User: The target is a ferritin-like diiron domain-containing protein from Oxalobacter: MDIKGTKTEKNIIEAFINETQSALIYDYAAYRADVEGHNEIITKLRSSAAIRRGHAMGNMQLLQKNPLTDLSTNITRLNLQSAIATATRLYHDVYPKMAEIAREENLDDIANWFETLAKAERMEAKLYEEALKTLLD

The starting minibinder is: SLREYYRRQARRKLKEFNKIFDEFEDAMDRADAAGGPFTDDQKDEIMGLFSQLIDLVDIIWKLLLEVFE

Here is the predicted structure of the unmutated complex.
């Protein structure tokens, strides 16, 4: 069944994005509830986040490609290539530009955070590149 | 102030992160220069540095939370 170029494909991508965003927002809210000592709320938020992650995985199964790189998600080699491409764009282009803007706005602690994230992405890219070399051997 | 204390702690952890990141880059460069597949000792060193960097990211984020409260 080919969904490429259909409105349903766009809807599956939107559903995936919505479910992943909600899951992470709920996990962050659970972290805040934990800091505040609201134990029953922690459990409910974490359970809701887990359910939404399951929904997102179902949408990825229907999509069967990386929505950012358009590469198939069915083969480990292509998933590594997608991970390398994504991490490289983030460390080379995205996070350094965000850090530059934050410094221009006198938000130095946030700029430092974006620079830390860029370095974390560079670290990930190097590890994924080594993993790809090992897989192709 | 308490806010300034947390800001100083976050910047201290950033300095530690940058030092360990440089060590990670050096370890990767040495392993690449040696050629061939990474040895078990090289993998252990690199993954140990990676683990420390991940822990520091988590610490830094939580310290920044106290700064921006």
């Amino acid at each position: 069944m080919d969904i490429k170029g259909t409105k349903t494909e766009k809807n599956i991508i939107e559903a995936f994005i919505n479910e992943t965003q909600s899951a992470l927002i709920y996990d962050y809210a659970a972290y805040r509830a934990d800091v505040e000592g609201h134990n029953e709320i922690i459990t409910k938020l974490r359970s809701s986040a887990a359910i939404r992650r399951g929904h997102a995985m179902g949408n990825m199964q229907l999509l069967q490609k990386n929505p950012l790189t358009d590469l198939s998600t069915n083969i480990t080699r292509l998933n590594l290539q997608s991970a390398i491409a994504t991490a490289t764009r983030l460390y080379h282009d995205v996070y350094p530009k965000m850090a530059e803007i934050a410094r221009e706005e006198n938000l130095d602690d946030i700029a430092n955070w974006f620079e830390t994230l860029a370095k974390a992405e560079r670290m990930e890219a190097k590890l994924y590149e080594e993993a790809l070399k090992t897989l192709l051997d | 102030s308490l806010r300034e204390y947390y800001r100083r702690q976050a910047r201290r952890k950033l300095k530690e992160f940058n030092k360990i990141f440089d060590e990670f880059e050096d370890a990767m460069d040495r392993a690449d220069a040696a050629g061939g597949p990474f040895t078990d000792d090289q993998k252990d060193e690199i993954m140990g540095l990676f683990s420390q960097l991940i822990d520091l990211v988590d610490i830094i984020w939580k310290l920044l939370l106290e700064v921006f409260e």

All structures and binding changes here are computed predictions, unconfirmed by measurement.

Is mutating binder Asp32 to Arg a good or bad idea for binding?

Advisor: A good idea: predicted affinity rises sharply. Asp32, on the binder's first helix, sits near the similarly negative target Glu130. Arginine instead forms salt bridges with target Glu129 and Glu130. Turning repulsion into attraction probably outweighs its closeness to the target's positive Lys126 and Lys133. This candidate becomes the working design.

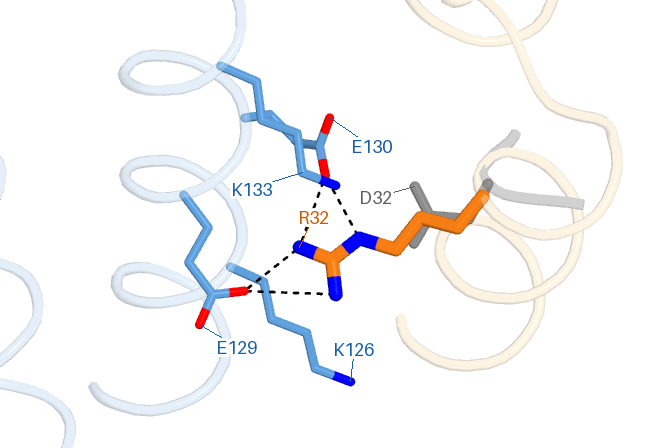
Binder Asp32 (gray) to Arg (orange), with target Lys126, Glu129, Glu130 and Lys133 in blue. Each close-up shows one of several predicted models, with close polar atoms joined by dashes; the text follows the consensus of the predictions, so the two can differ.

User: Is binder Glu69 to Asn bad news for binding?

Advisor: Neither good nor bad, by prediction. The binder's terminal residue loses its salt bridge with the target's own Arg32 and now only grazes it. That bridge seems to contribute little, and the working design keeps Glu69.

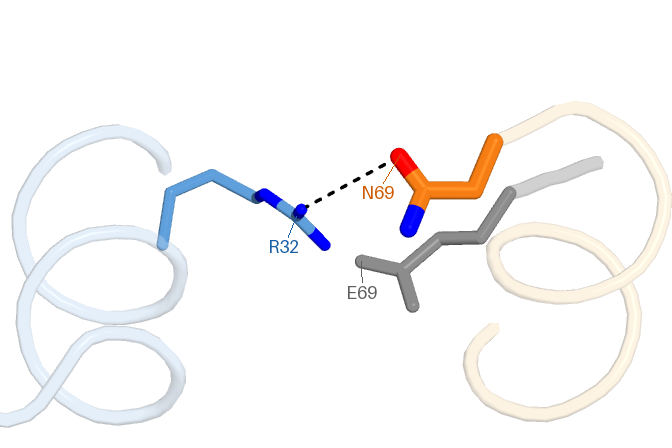
Binder Glu69 to Asn, beside target Arg32.

User: Does binder Met28 to Lys strengthen, weaken or preserve binding?

Advisor: It weakens it greatly, by this estimate. Met28, in the first helix, lies against target Lys126 and Glu130. The lysine candidate cannot be placed reliably on the target, so there are no new contacts to explain the loss. Methionine stays.

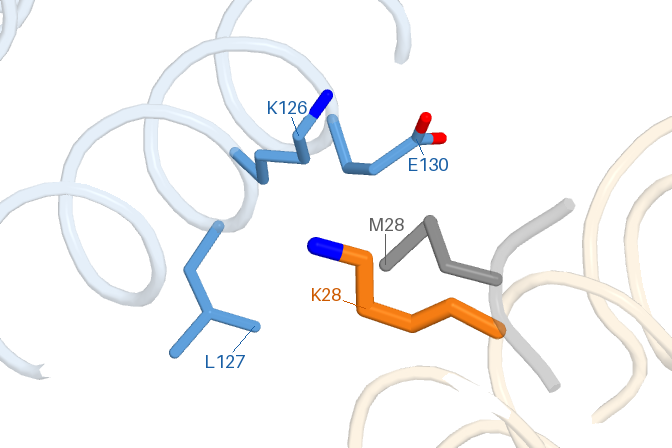
Binder Met28 to Lys, with target Lys126, Leu127 and Glu130.

User: Up, down or flat: binding after binder Phe50 to Ile?

Advisor: Flat, as modelled. Both side chains reach from the second helix to target Met123 and Leu127, suggesting that this hydrophobic contact needs no aromatic ring. The mutation is not kept.

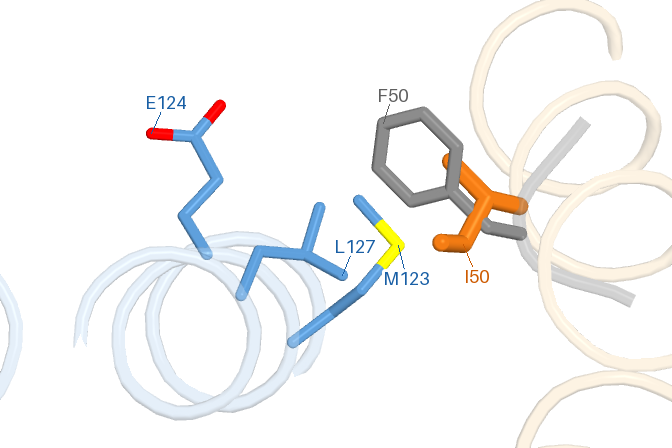
Binder Phe50 to Ile, with target Met123, Glu124 and Leu127.

User: Do binder Phe50 to Leu and Leu65 to Lys together sacrifice binding strength?

Advisor: Yes, a great deal of predicted strength, so neither is kept. Leu50 still meets target Met123 and Leu127, while position 65, late in the second helix, trades packing against target Tyr31 for a hydrogen bond. Since isoleucine is tolerated at 50, lysine is the likelier cause, perhaps because target Arg32 is also positive, but neither mutation is isolated.

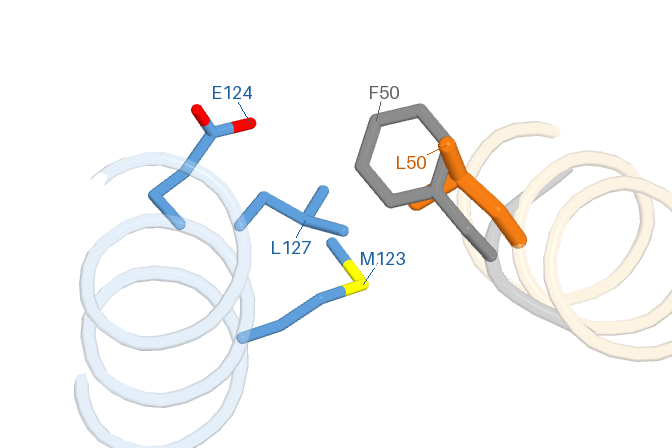
Binder Phe50 to Leu, with target Met123, Glu124 and Leu127.

User: Does the candidate with binder Phe21 to Asp and Val67 to Lys enhance binding?

Advisor: No, predicted binding is essentially unaltered. Asp21, in the first helix, retains the contact with target Lys119 and adds a salt bridge to Arg122, possibly compensating for the lost ring. Val67 only brushes target Asp109, and lysine there finds no lasting partner. The working design stands.

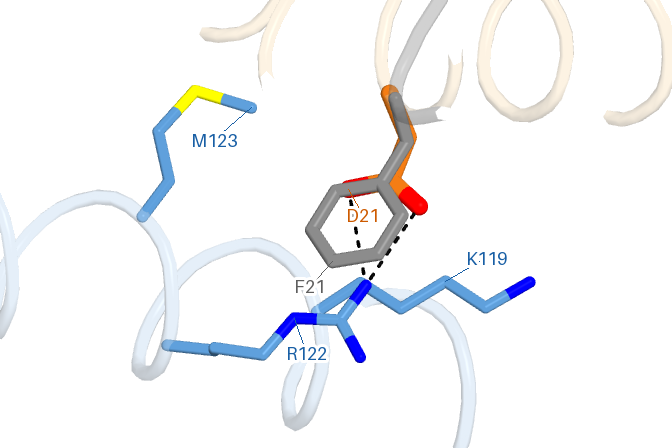
Binder Phe21 to Asp, with target Lys119, Arg122 and Met123.

User: Binder Phe50 to Arg: good idea or bad idea?

Advisor: Good idea, with a large rise in computed affinity. Arginine preserves the packing against target Met123 and Leu127 and adds a salt bridge to Glu124. Its hydrocarbon stem apparently stands in for the ring while its charged tip serves the acidic edge of this patch. Arg50 joins the working design.

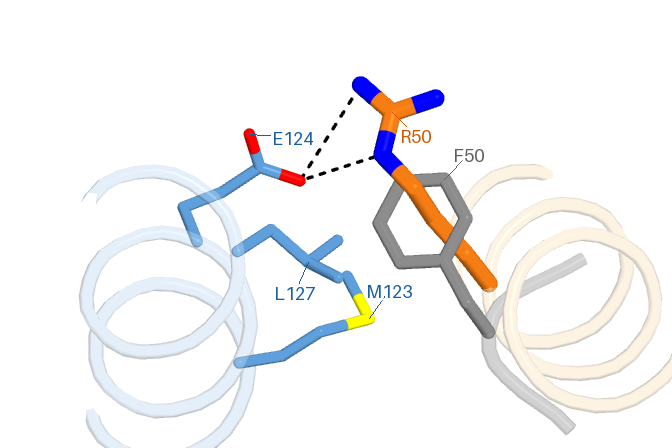
Binder Phe50 to Arg, with target Met123, Glu124 and Leu127.

User: Is pairing binder Phe24 to Val with Phe38 to Lys bad news?

Advisor: Yes, very bad news for predicted binding. In the first helix, Phe24 covers target Met123 and Leu127, whereas valine reaches only Met123. Loop residue 38 swaps packing against target Glu130 for a salt bridge, and binder Arg32 loses its bridge to target Glu129. Reduced hydrophobic coverage may matter, though the mutations' effects cannot be separated. Both are dropped.

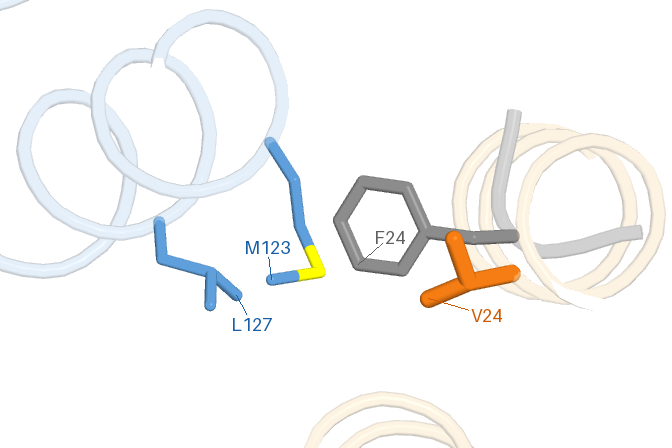
Binder Phe24 to Val, with target Met123 and Leu127.

User: What is your best estimate for binder Ile54 to Leu: stronger, weaker or preserved binding?

Advisor: Preserved, by this estimate. Isoleucine, in the second helix, only skims target Met123, and leucine settles against it. The fuller contact brings no evident benefit, so Ile54 stays.

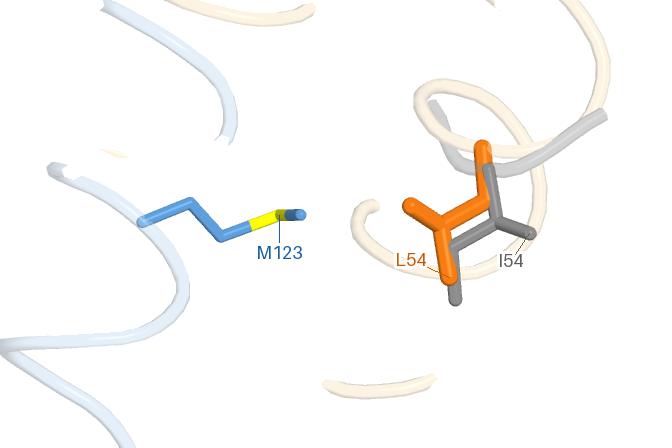
Binder Ile54 to Leu, beside target Met123.

User: Is binding up, down or flat after binder Phe24 to His and Val57 to Ser?

Advisor: Down, in the prediction. His24 holds target Met123 but loses Leu127, and Ser57, in the second helix, hardly reaches the target Trp113 that valine rests on. Both put polar groups against hydrophobic surfaces, so either could be responsible. Neither is carried forward.

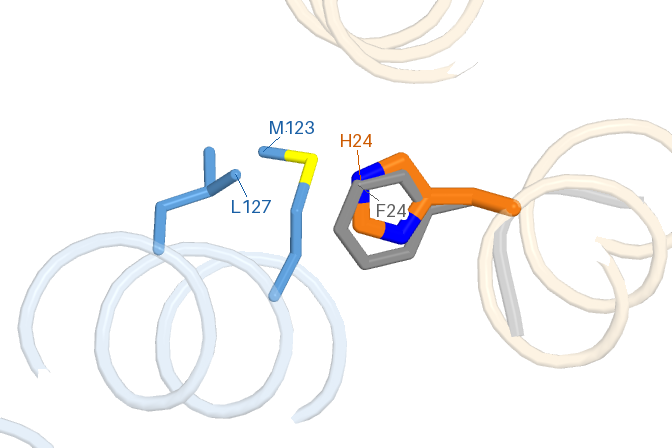
Binder Phe24 to His, with target Met123 and Leu127.

User: With Arg50 now in the binder, does its Met28 to Lys mutation sacrifice strength?

Advisor: Yes, expected strength again falls steeply. Methionine leans on target Lys126, and the lysine candidate once more has no trustworthy bound arrangement. Repulsion between the two lysines is plausible, but only a guess. Met28 remains.

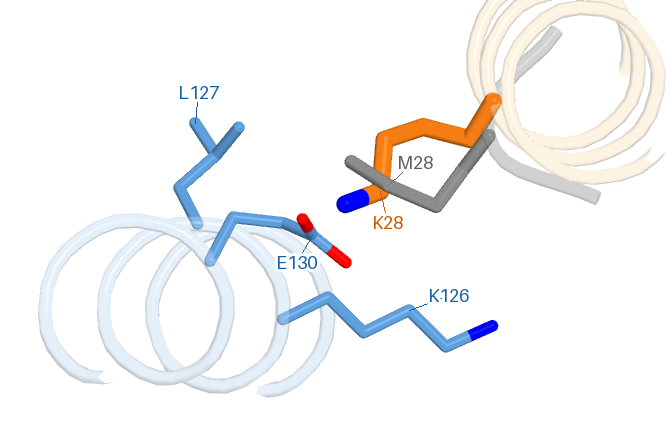
Binder Met28 to Lys, with target Lys126, Leu127 and Glu130.

User: Does combining binder Lys62 to Tyr and Phe68 to Met enhance binding?

Advisor: No, it reduces modelled binding. Near the second helix's end, position 62 loses target Tyr31, and position 68 keeps target Ile110 but loses Asp109. Binder Trp61 also leaves target Tyr28 and Tyr31, suggesting that this whole region loosens. Neither mutation can be blamed alone, and both are set aside.

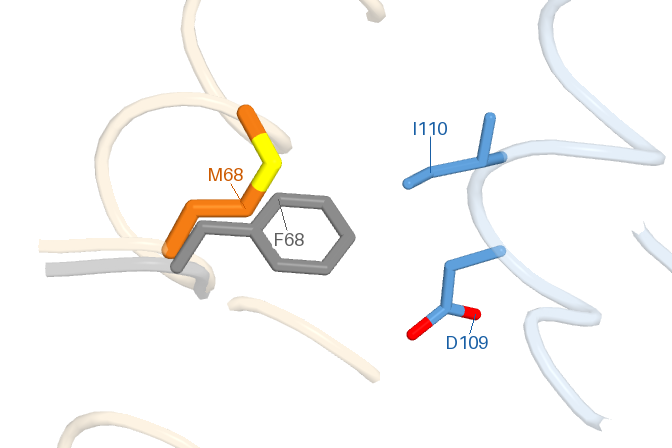
Binder Phe68 to Met, with target Asp109 and Ile110.

User: Binder Arg50 to Met plus Lys62 to Met: good or bad idea?

Advisor: Bad idea; predicted binding drops. Met50 still touches target Met123 and Leu127 but cannot form the salt bridge to Glu124. Met62 loses target Tyr31, and binder Trp61 again parts from both target tyrosines. Either set of losses could explain the drop, and the working design is unchanged.

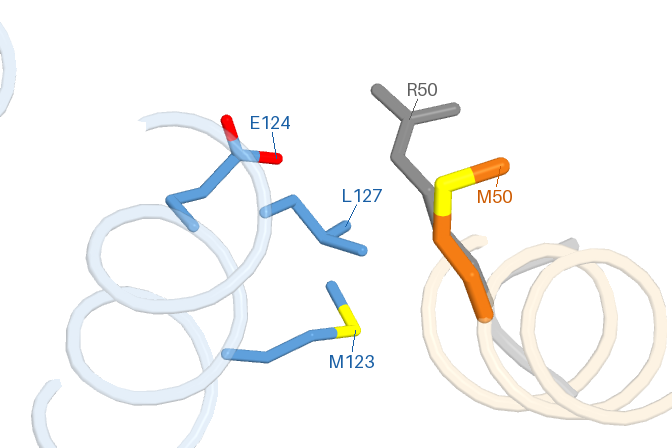
Binder Arg50 to Met, with target Met123, Glu124 and Leu127.

User: Are binder Met47 to Trp and Leu53 to Ile bad news together?

Advisor: No, computed binding is about the same. In the second helix, position 47 gives up only a glancing contact with target Leu127, and isoleucine at 53 meets target Met123 as leucine does. The main packing appears intact, and neither mutation is adopted.

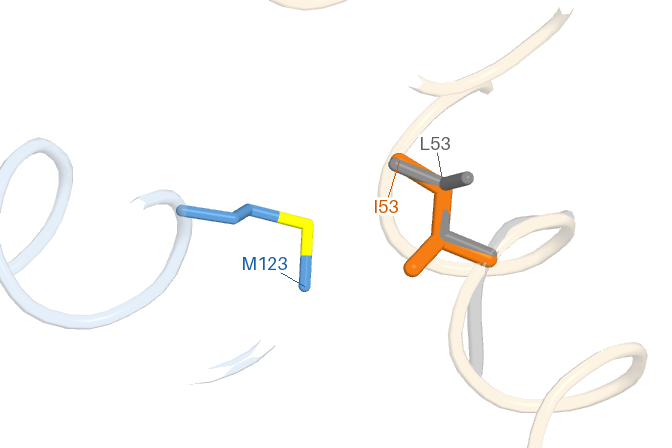
Binder Leu53 to Ile, beside target Met123.

User: Would you estimate that binder Phe68 to Tyr strengthens, weakens or preserves binding?

Advisor: It is expected to preserve it. Phenylalanine contacts target Asp109 and Ile110, while tyrosine contacts only Asp109, so the Ile110 contact seems dispensable with this similar ring. Phe68 stays.

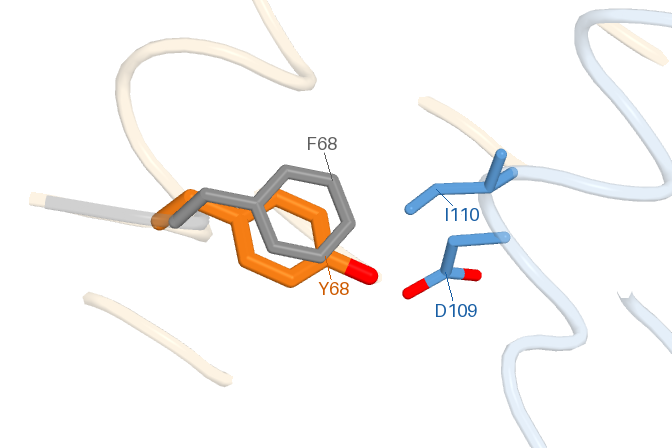
Binder Phe68 to Tyr, with target Asp109 and Ile110.

User: Up, down or flat after binder Leu53 to Arg?

Advisor: Predicted binding is flat. Leucine touches only target Met123; arginine adds Ala120 and a salt bridge to Glu124. However, binder Arg50 already pairs with that glutamate and now loses target Met123, so the two arginines may be competing for one role. Leu53 is retained.

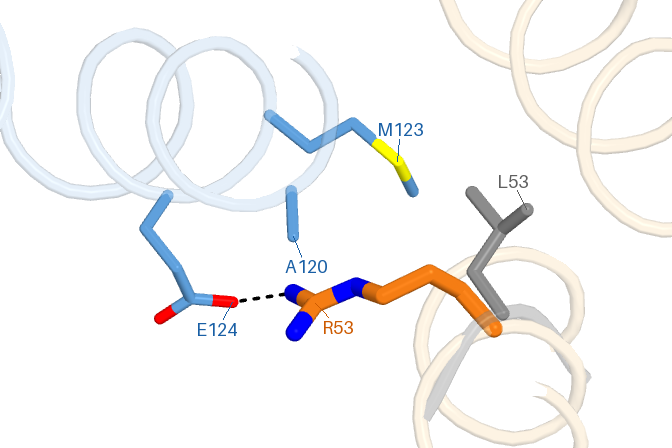
Binder Leu53 to Arg, with target Ala120, Met123 and Glu124.

User: Do binder Leu14 to Val and Leu65 to Gly sacrifice binding strength?

Advisor: No, predicted strength improves, and both enter the working design. Val14, in the first helix, keeps leucine's contact with target Asn112, while Gly65 gives up target Tyr31 and Arg32. Binder Phe17 gains target Ala120. The helices may seat differently with smaller side chains, but the contacts do not clearly explain the gain or show which mutation supplies it.

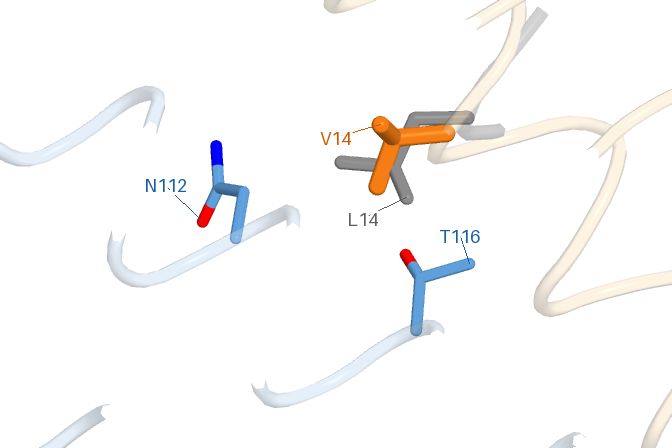
Binder Leu14 to Val, with target Asn112 and Thr116.

User: Does binder Glu25 to Trp enhance binding?

Advisor: No, it reduces computed binding. Glu25, in the first helix, forms salt bridges with target Arg122 and Lys126, whereas tryptophan merely lies against them. Binder Arg32 also loses its bridges to target Glu129 and Glu130. Bulk seems a poor substitute for these charge pairs, so Glu25 stays.

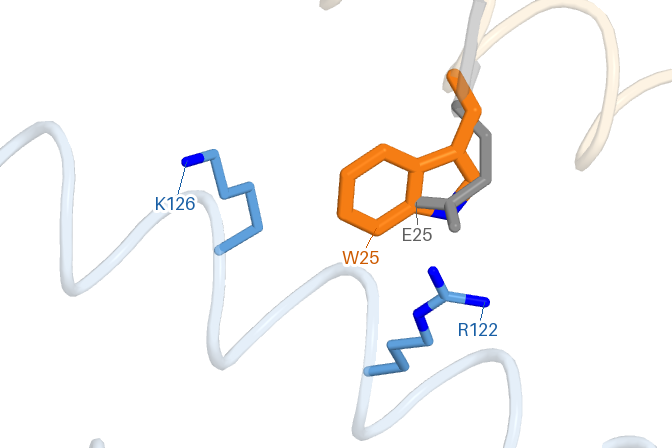
Binder Glu25 to Trp, with target Arg122 and Lys126.

User: Which candidate is best overall?

Advisor: The binder carrying Leu14 to Val, Asp32 to Arg, Phe50 to Arg and Leu65 to Gly. It is predicted to bind far better than the start, with a confidently modelled interface.

Its sequence is: SLREYYRRQARRKVKEFNKIFDEFEDAMDRARAAGGPFTDDQKDEIMGLRSQLIDLVDIIWKLLGEVFE

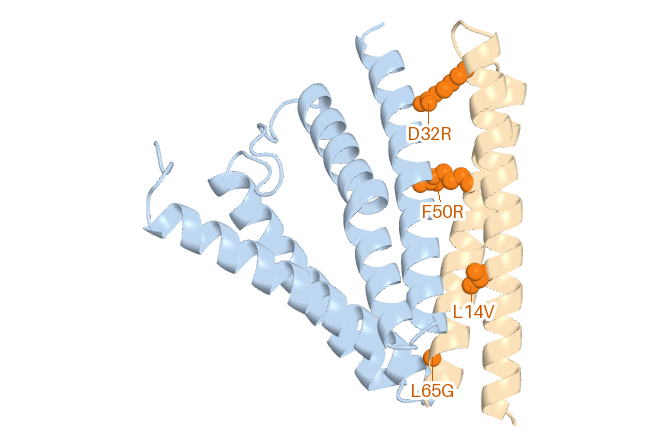
The whole final complex, with the target pale blue, the binder pale orange and side chains that differ from the start as orange spheres.

User: What does this target want from a binder?

Advisor: The predictions favor hydrophobic packing bordered by complementary charges. The clearest gains come from arginine at binder position 32, facing target Glu129 and Glu130, and at 50, where it lies over target Met123 and Leu127 and reaches Glu124. They also favor keeping binder Glu25 opposite target Arg122 and Lys126, with Met28 of the binder against that same lysine.

Evidence from paired mutations is less certain, but supports a large hydrophobic residue at binder position 24, retaining Phe38, Val57 and Lys62, and combining Val14 with Gly65. Binder Val57, Ile60, Trp61 and Leu64 cluster on target Trp113, and binder Arg7 and Arg11 pair with target Asp109, though none of these is varied alone.

The predictions disfavor lysine at binder position 28, tryptophan at 25 and probably lysine at 65, along with small or polar replacements that uncover target Leu127 or Trp113. Extra contacts at binder positions 21, 53 and 54 leave predicted binding level, so a new contact is worth judging by what it adds to those already present and what it displaces.